User: The target is a DUF6966 domain-containing protein from Cysteiniphilum marinum. How does this minibinder sit on it?

Target: MKLNIEQISILESYIHEIIKLLKKYNEYNYLIVFDKAIQSEINIDTISNILSLYWGGMASFNDLILQNNYSMDKEDNNKLSSLRSSIYNICCTLISKS

Starting design: NLSSEERRRALRAFVIVLQAVKESGESISAAFKALSPKDRRLLKKLVEEDMPAEHEEYREAILAN

This is the structural model for those sequences.
């Protein structure tokens, strides 16, 4: 089984970006998954773990809204939405070819 | 409950169905029935978990078969 190296590199870039965003809002439950994903070489188990966030029962990642006690930043939530979708699409492509 | 290996196979099977519907124009039922018996069983177990809301029509069609 051979994963596309260019797509892996793009996925790593998105993971670094979403880590910054999740750290800013202390979203530790999702953050731990992405931190783990970049600590070693991304393989098919990594991709499966990420996809499971979208399928998980507990407060699905798809429903996440970034906010603090006083406000909800529209730009950050637009960025989250974009990264969430991009990560999902790349992961789906990679897992289907495995 | 699915093992890690079974979950990976089930997720892959779902993406194959999704791609057959969206890219090749197949019905959800036809794409699901094209899967192997083992992949059909695993995917049914997966969709019984909480599923992303945007895929609800897939869950309904798969569980109906």
């Amino acid at each position: 089984m051979k994963l596309n190296i260019e797509q892996i590199s793009i996925l790593e870039s998105y993971i670094h970006e979403i880590i910054k965003l999740l750290k800013k809002y202390n979203e530790y439950n999702y953050l731990i998954v992405f931190d783990k994903a970049i600590q070693s070489e991304i393989n098919i188990d990594t991709i499966s773990n990420i996809l499971s966030l979208y399928w998980g029962g507990m407060a699905s990642f798809n429903d996440l809204i970034l906010q603090n006690n006083y406000s909800m930043d529209k730009e950050d939530n637009n960025k989250l939405s974009s990264l969430r979708s991009s990560i999902y699409n790349i992961c789906c492509t990679l897992i289907s070819k495995s | 409950n699915l093992s890690s290996e079974e979950r990976r196979r089930a997720l892959r099977a779902f993406v194959i169905v999704l791609q057959a519907v969206k890219e090749s124009g197949e019905s959800i039922s036809a794409a699901f029935k094209a899967l192997s018996p083992k992949d059909r069983r695993l995917l049914k177990k997966l969709v019984e978990e909480d599923m992303p809301a945007e895929h609800e029509e897939y869950r309904e069609a798969i569980l109906a078969n």

Expert: Binder Leu11 and Phe14 in helix 1, Leu46 and Val47 in helix 3, and loop residues Met51 and Pro52 gather around Trp55, in a target loop. Helix 1 also lies against the target's helices, and binder His55 hydrogen-bonds to target Tyr88. However plausible, all structures and binding effects here are computed, not measured.

User: What does the first trial, Arg8Met+Glu54Arg, do to the binder?

Expert: It ranks worse than the start. Binder Arg8 originally rests against target Ile44, while binder Glu54 has no lasting contact. The variant cannot be placed reliably, so its contacts are unknown.

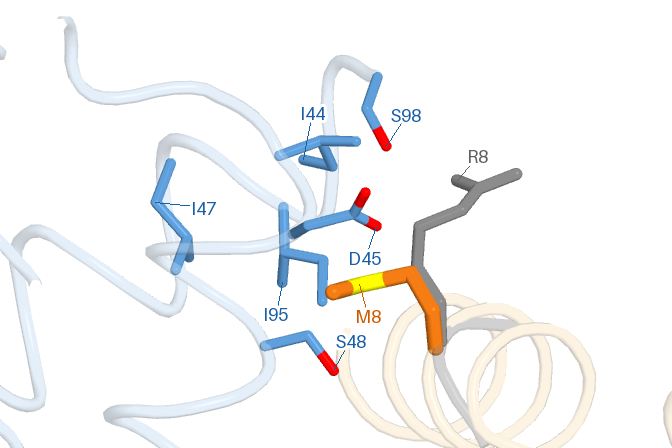
Arg8Met overlaid on the earlier pose, with the old side chain gray, the new one orange, and target residues including Ile44 and Asp45 blue. Throughout, dashed lines are the polar contacts of just the one model drawn; only those that persist from model to model count as bonds in the text.

User: And Arg7Leu+Phe14Leu+Asp50Tyr?

Expert: This is predicted to diminish binding. Beforehand, binder Phe14 leans on target Trp55, which binder Arg7 and Asp50 only graze. Losing an aromatic partner may matter, but no dependable pose emerges to support that.

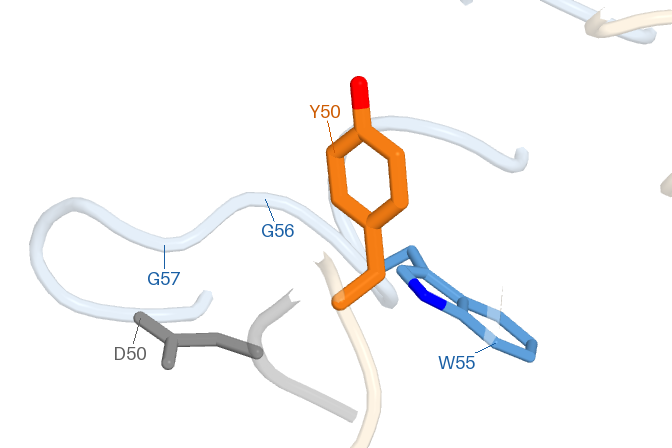
Asp50Tyr overlaid on the earlier pose, near target Trp55, Gly56 and Gly57.

User: What about Val15Thr+Glu49Arg+Pro52Gly?

Expert: It ranks far worse, and its placement is uncertain. In the start, binder Val15 meets target Cys92, Ile95 and Ser96, while binder Pro52 and, faintly, Glu49 touch target Trp55. Added polarity in helix 1, a reversed charge or a floppier loop could each contribute.

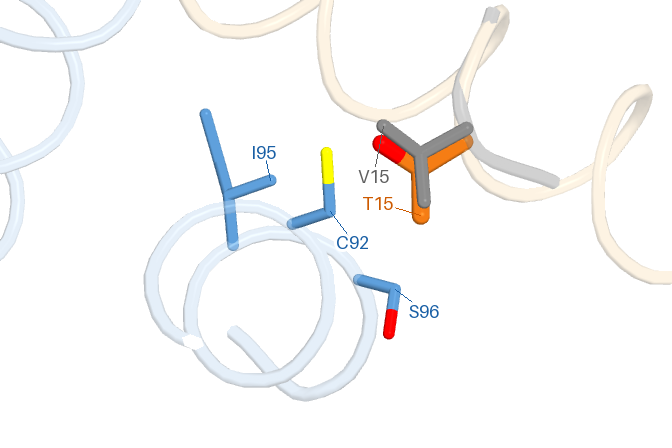
Val15Thr overlaid on the earlier pose, near target Cys92, Ile95 and Ser96.

User: How does Arg7Lys+Val47Ala fare?

Expert: By the model, it is less likely to bind, and no clear pose results. Binder Arg7 originally skims target Ser52 and Trp55. Shrinking binder Val47 may weaken the greasy cradle around that tryptophan.

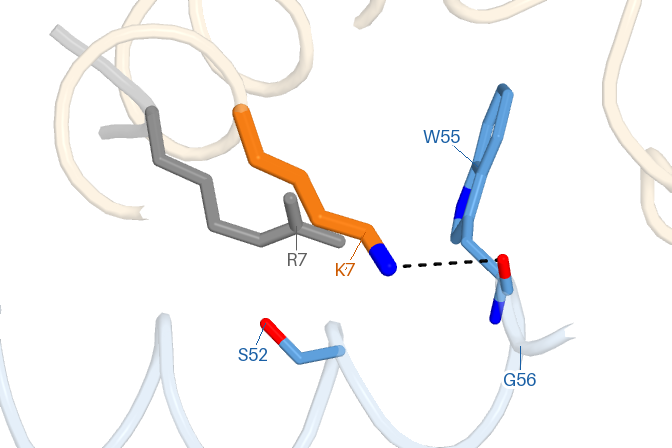
Arg7Lys with target Ser52, Trp55 and Gly56.

User: And Arg9Ala+Leu11Phe+Asp50Asn?

Expert: This is predicted to be advantageous and becomes the running best. Binder Phe11 keeps leucine's contacts with target Leu51 and Trp55 and adds Ser48 and Ile95, perhaps filling the space better. Binder Asn50 settles against target Gly57, while position 9 stays off the interface. Binder Arg8 also gains a salt bridge to target Asp45. No single substitution can take the credit.

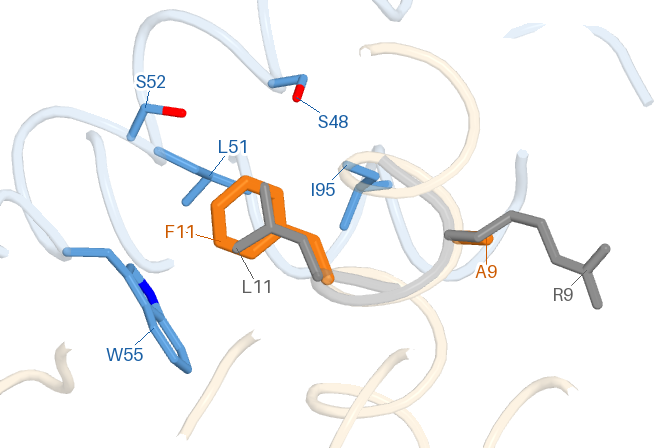
Leu11Phe and Arg9Ala with target Ser48, Leu51, Trp55 and Ile95.

User: What follows from Arg7Asn+Arg12Thr+His55Val?

Expert: Predicted binding falls sharply, leaving no trustworthy pose. In the running best, binder Arg12 lies along target Ile95 and Ser96 and hydrogen-bonds to the Ser98 backbone, while binder His55 bonds to target Tyr88. Threonine probably lacks the reach, and valine's side chain cannot hydrogen-bond.

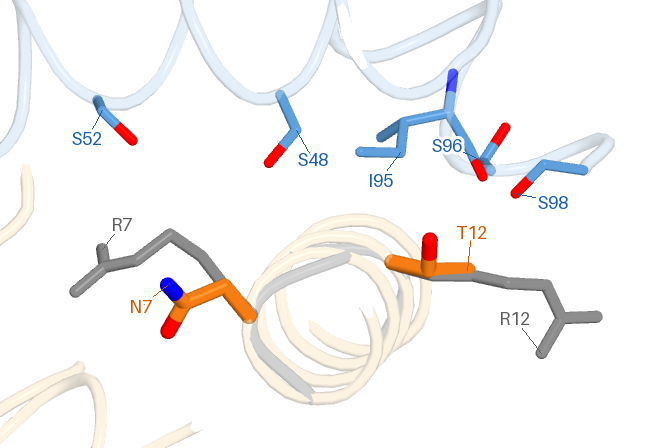
Arg12Thr and Arg7Asn overlaid on the earlier pose, near target Ser52, Ile95 and Ser98.

User: And Val15Ala+Asn50Asp?

Expert: It ranks far better, and both substitutions carry forward. Binder Ala15 still touches target Cys92 and Ser96. The restored binder Asp50 goes from touching target Gly57 to forming backbone-to-backbone hydrogen bonds with Gly56 and Gly57. Binder Ile16 now reaches target Ser96, and binder Leu46 gains a backbone hydrogen bond to target Trp55. The smaller alanine may let the binder sit closer, though its effect is not isolated.

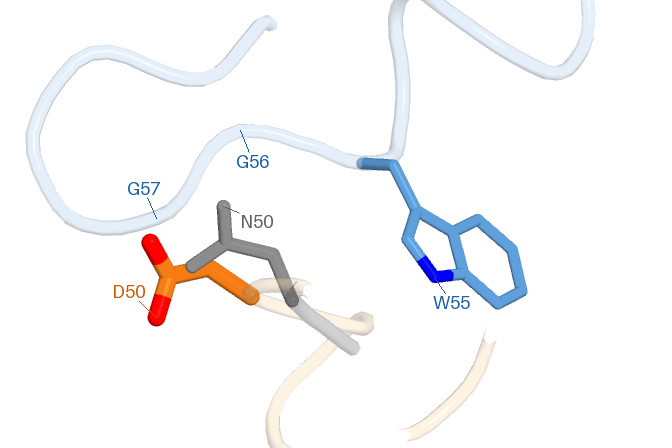
Asn50Asp with target Trp55, Gly56 and Gly57.

User: What does Gln19Leu+Lys22Gln do?

Expert: The pair is predicted to boost binding, giving a new running best. Binder position 19 trades a hydrogen bond to target Ser96 for glancing contact with Cys92, Thr93 and Ser96, while binder position 22 remains uninvolved. Binder Arg12 regains contact with target Ser96. These small shifts do not clearly explain the gain.

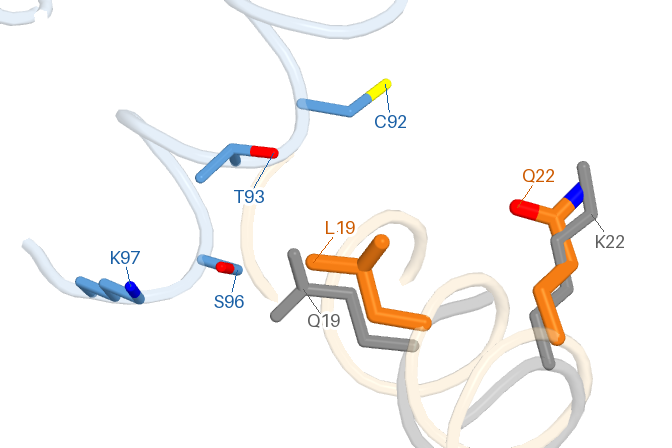
Gln19Leu and Lys22Gln with target Cys92, Thr93 and Ser96.

User: How about Phe11Leu+Arg12Lys+Met51Phe?

Expert: That ranks worse. Binder Lys12 and Phe51 keep their predecessors' contacts, but binder Leu11 loses target Leu51 and Ser52, retaining Ser48 and Trp55. Poorer filling there is a plausible cause, although binder Asp50 also loses its bond to target Gly56.

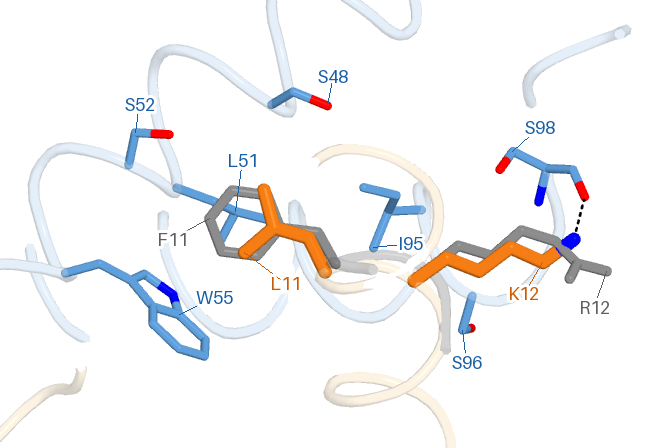
Phe11Leu and Arg12Lys with target Leu51, Ser52, Trp55 and Ile95.

User: And Leu46Gly+Glu49Asp+Asp50Glu?

Expert: These are predicted to be damaging. Binder Gly46 hardly reaches target Trp55, where leucine fits against it, and binder position 49 loses its faint contact. Binder Glu50 keeps target Gly57 but loses Gly56. Glycine may also loosen helix 3.

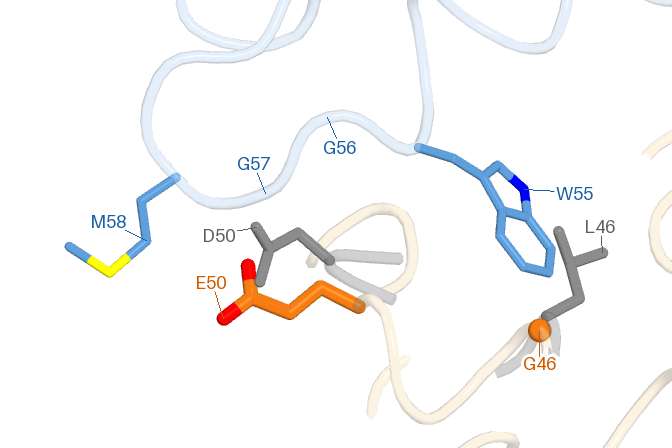
Asp50Glu and Leu46Gly with target Trp55, Gly56 and Gly57.

User: What about Met51Ile+Asn65Gln?

Expert: It is predicted to be tolerated, without displacing the running best. Binder Ile51 touches target Trp55 as methionine does, suggesting either hydrophobic side chain serves. Binder position 65 makes no stable contact either way.

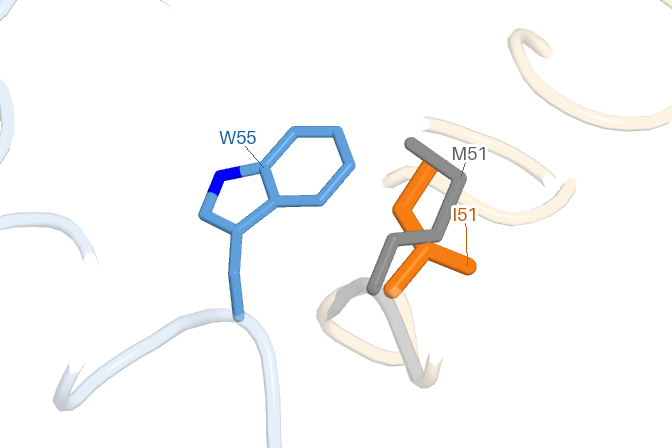
Met51Ile with target Trp55.

User: And Arg7Ile+Phe11Ala+Arg12Ala?

Expert: The model finds it far less likely to bind and cannot settle on a pose. The substitutions remove binder Arg7, which hydrogen-bonds to target Ser52, along with the ring against target Trp55 and the arginine reaching target Ser98. Helix 1 probably loses much of its grip.

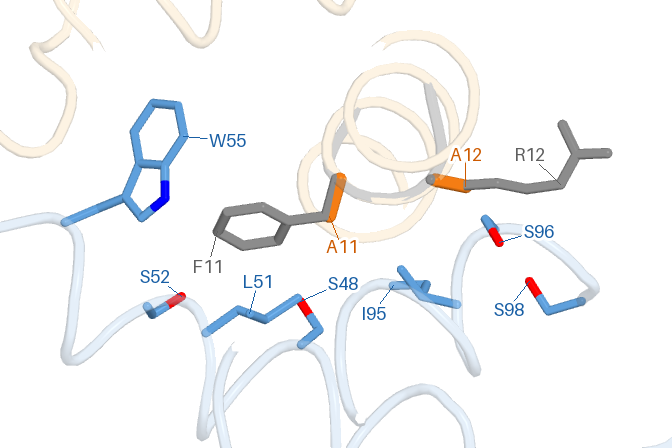
Phe11Ala and Arg12Ala overlaid on the earlier pose, near target Leu51, Trp55, Ile95 and Ser98.

User: How does Asp50Asn+Met51Ile compare?

Expert: It ranks about the same and is not kept. Binder Asn50 touches target Gly56 and Gly57 without the backbone hydrogen bond, and binder Ile51 stays on target Trp55. That bond appears dispensable here.

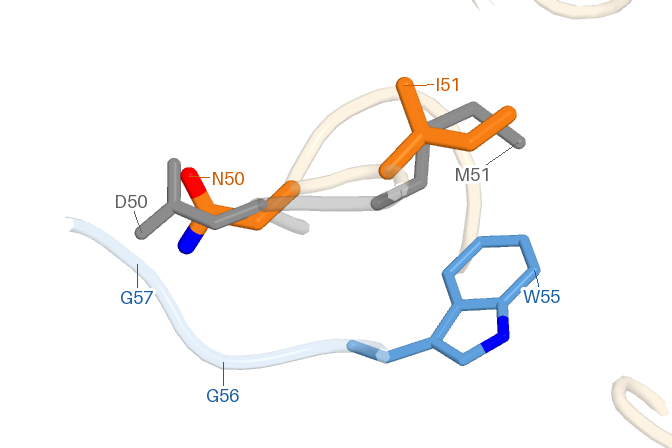
Asp50Asn and Met51Ile with target Trp55, Gly56 and Gly57.

User: And Arg12Glu+Leu46Gly?

Expert: This is predicted to be severely damaging, with no reliable placement. Binder Arg12 normally donates a hydrogen bond to the target Ser98 backbone, which negatively charged glutamate is ill suited to replace. Glycine also removes binder Leu46's side chain from target Trp55, so both may contribute.

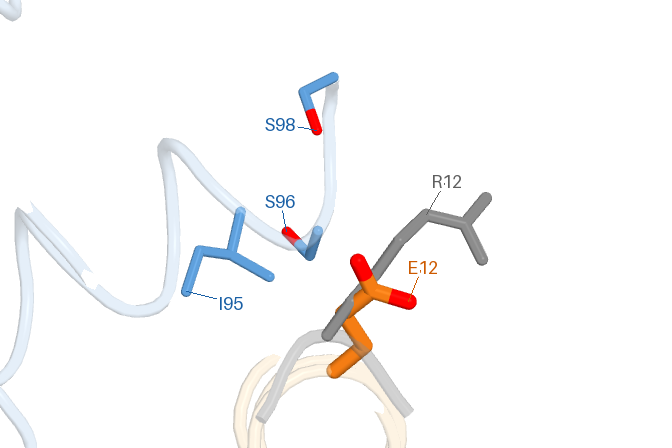
Arg12Glu with target Ile95, Ser96 and Ser98.

User: What about Asp50Asn+Asn65Gln?

Expert: Predicted binding is essentially unchanged, and the running best stands. Binder Asn50 loses target Gly56 but keeps Gly57, while binder position 65 stays unengaged. This hints that the earlier Val15Ala+Asn50Asp gain owes more to alanine.

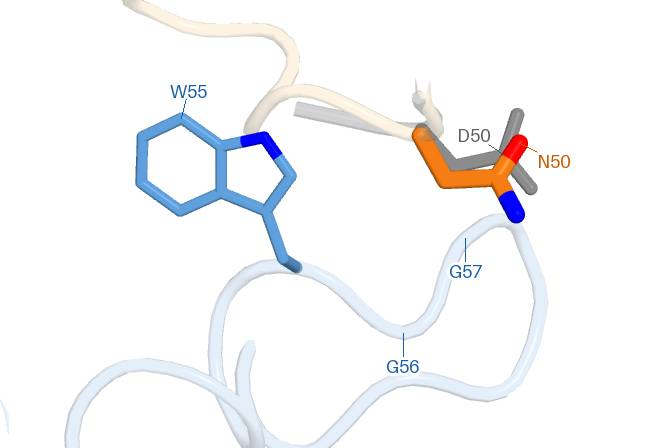
Asp50Asn with target Trp55, Gly56 and Gly57.

User: And Leu18Tyr+Asp50Ser?

Expert: It ranks about level with the running best. Where binder Leu18 brushes target Tyr88 and Cys92, tyrosine presses against both and hydrogen-bonds to target Asn89. Binder Ser50 exchanges the glycine contacts for a hydrogen bond to the target Trp55 backbone. New contacts need not bring a net gain.

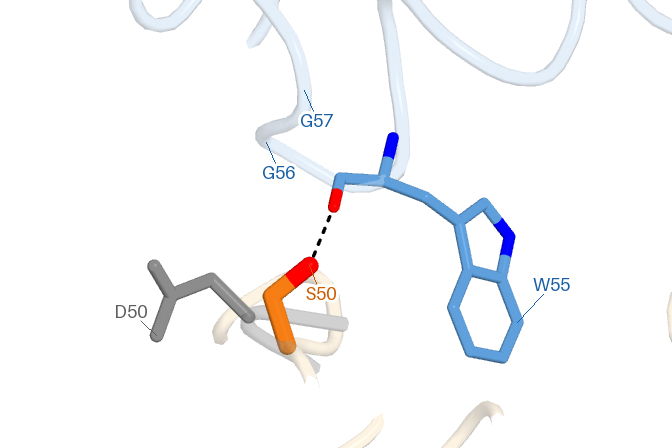
Asp50Ser with target Trp55, Gly56 and Gly57.

User: Which design is best overall?

Expert: The one carrying Arg9Ala+Leu11Phe+Val15Ala+Gln19Leu+Lys22Gln, which ranks far better than the start and has a confidently predicted interface.

Final design: NLSSEERRAAFRAFAIVLLAVQESGESISAAFKALSPKDRRLLKKLVEEDMPAEHEEYREAILAN

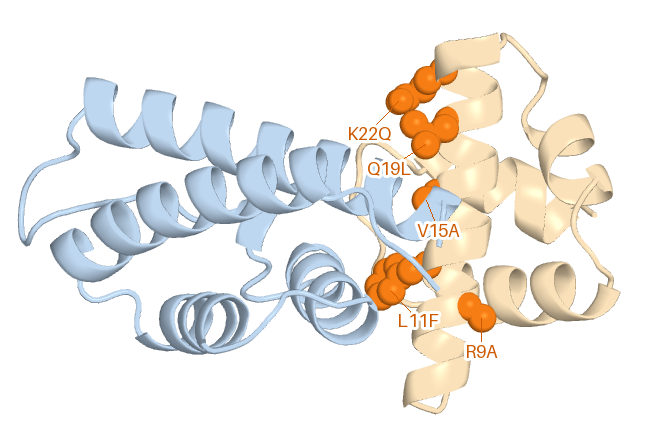
The final complex, with the target pale blue, the binder pale orange, and side chains that differ from the start as orange spheres.

User: What does this target want from a binder?

Expert: The predictions favor a hydrophobic cradle for target Trp55, built from binder Phe11, Phe14, Leu46, Pro52 and methionine or isoleucine at 51. Near target Cys92 and Ser96, they favor a small binder Ala15 accompanied by Ile16 and Leu19.

Polar contacts complete the modelled interface: binder Arg7, Arg8, Arg12 and His55 pair with target Ser52, Asp45, the Ser98 backbone and Tyr88, respectively. Beside the target's glycine loop, binder position 50 accepts compact, polar aspartate, asparagine or serine.

The predictions argue against shrinking the cradle's side chains, putting glycine at binder 46 or 52, or replacing binder Arg12 with a short or acidic residue. Because every trial combines substitutions, these preferences for individual positions remain inferences.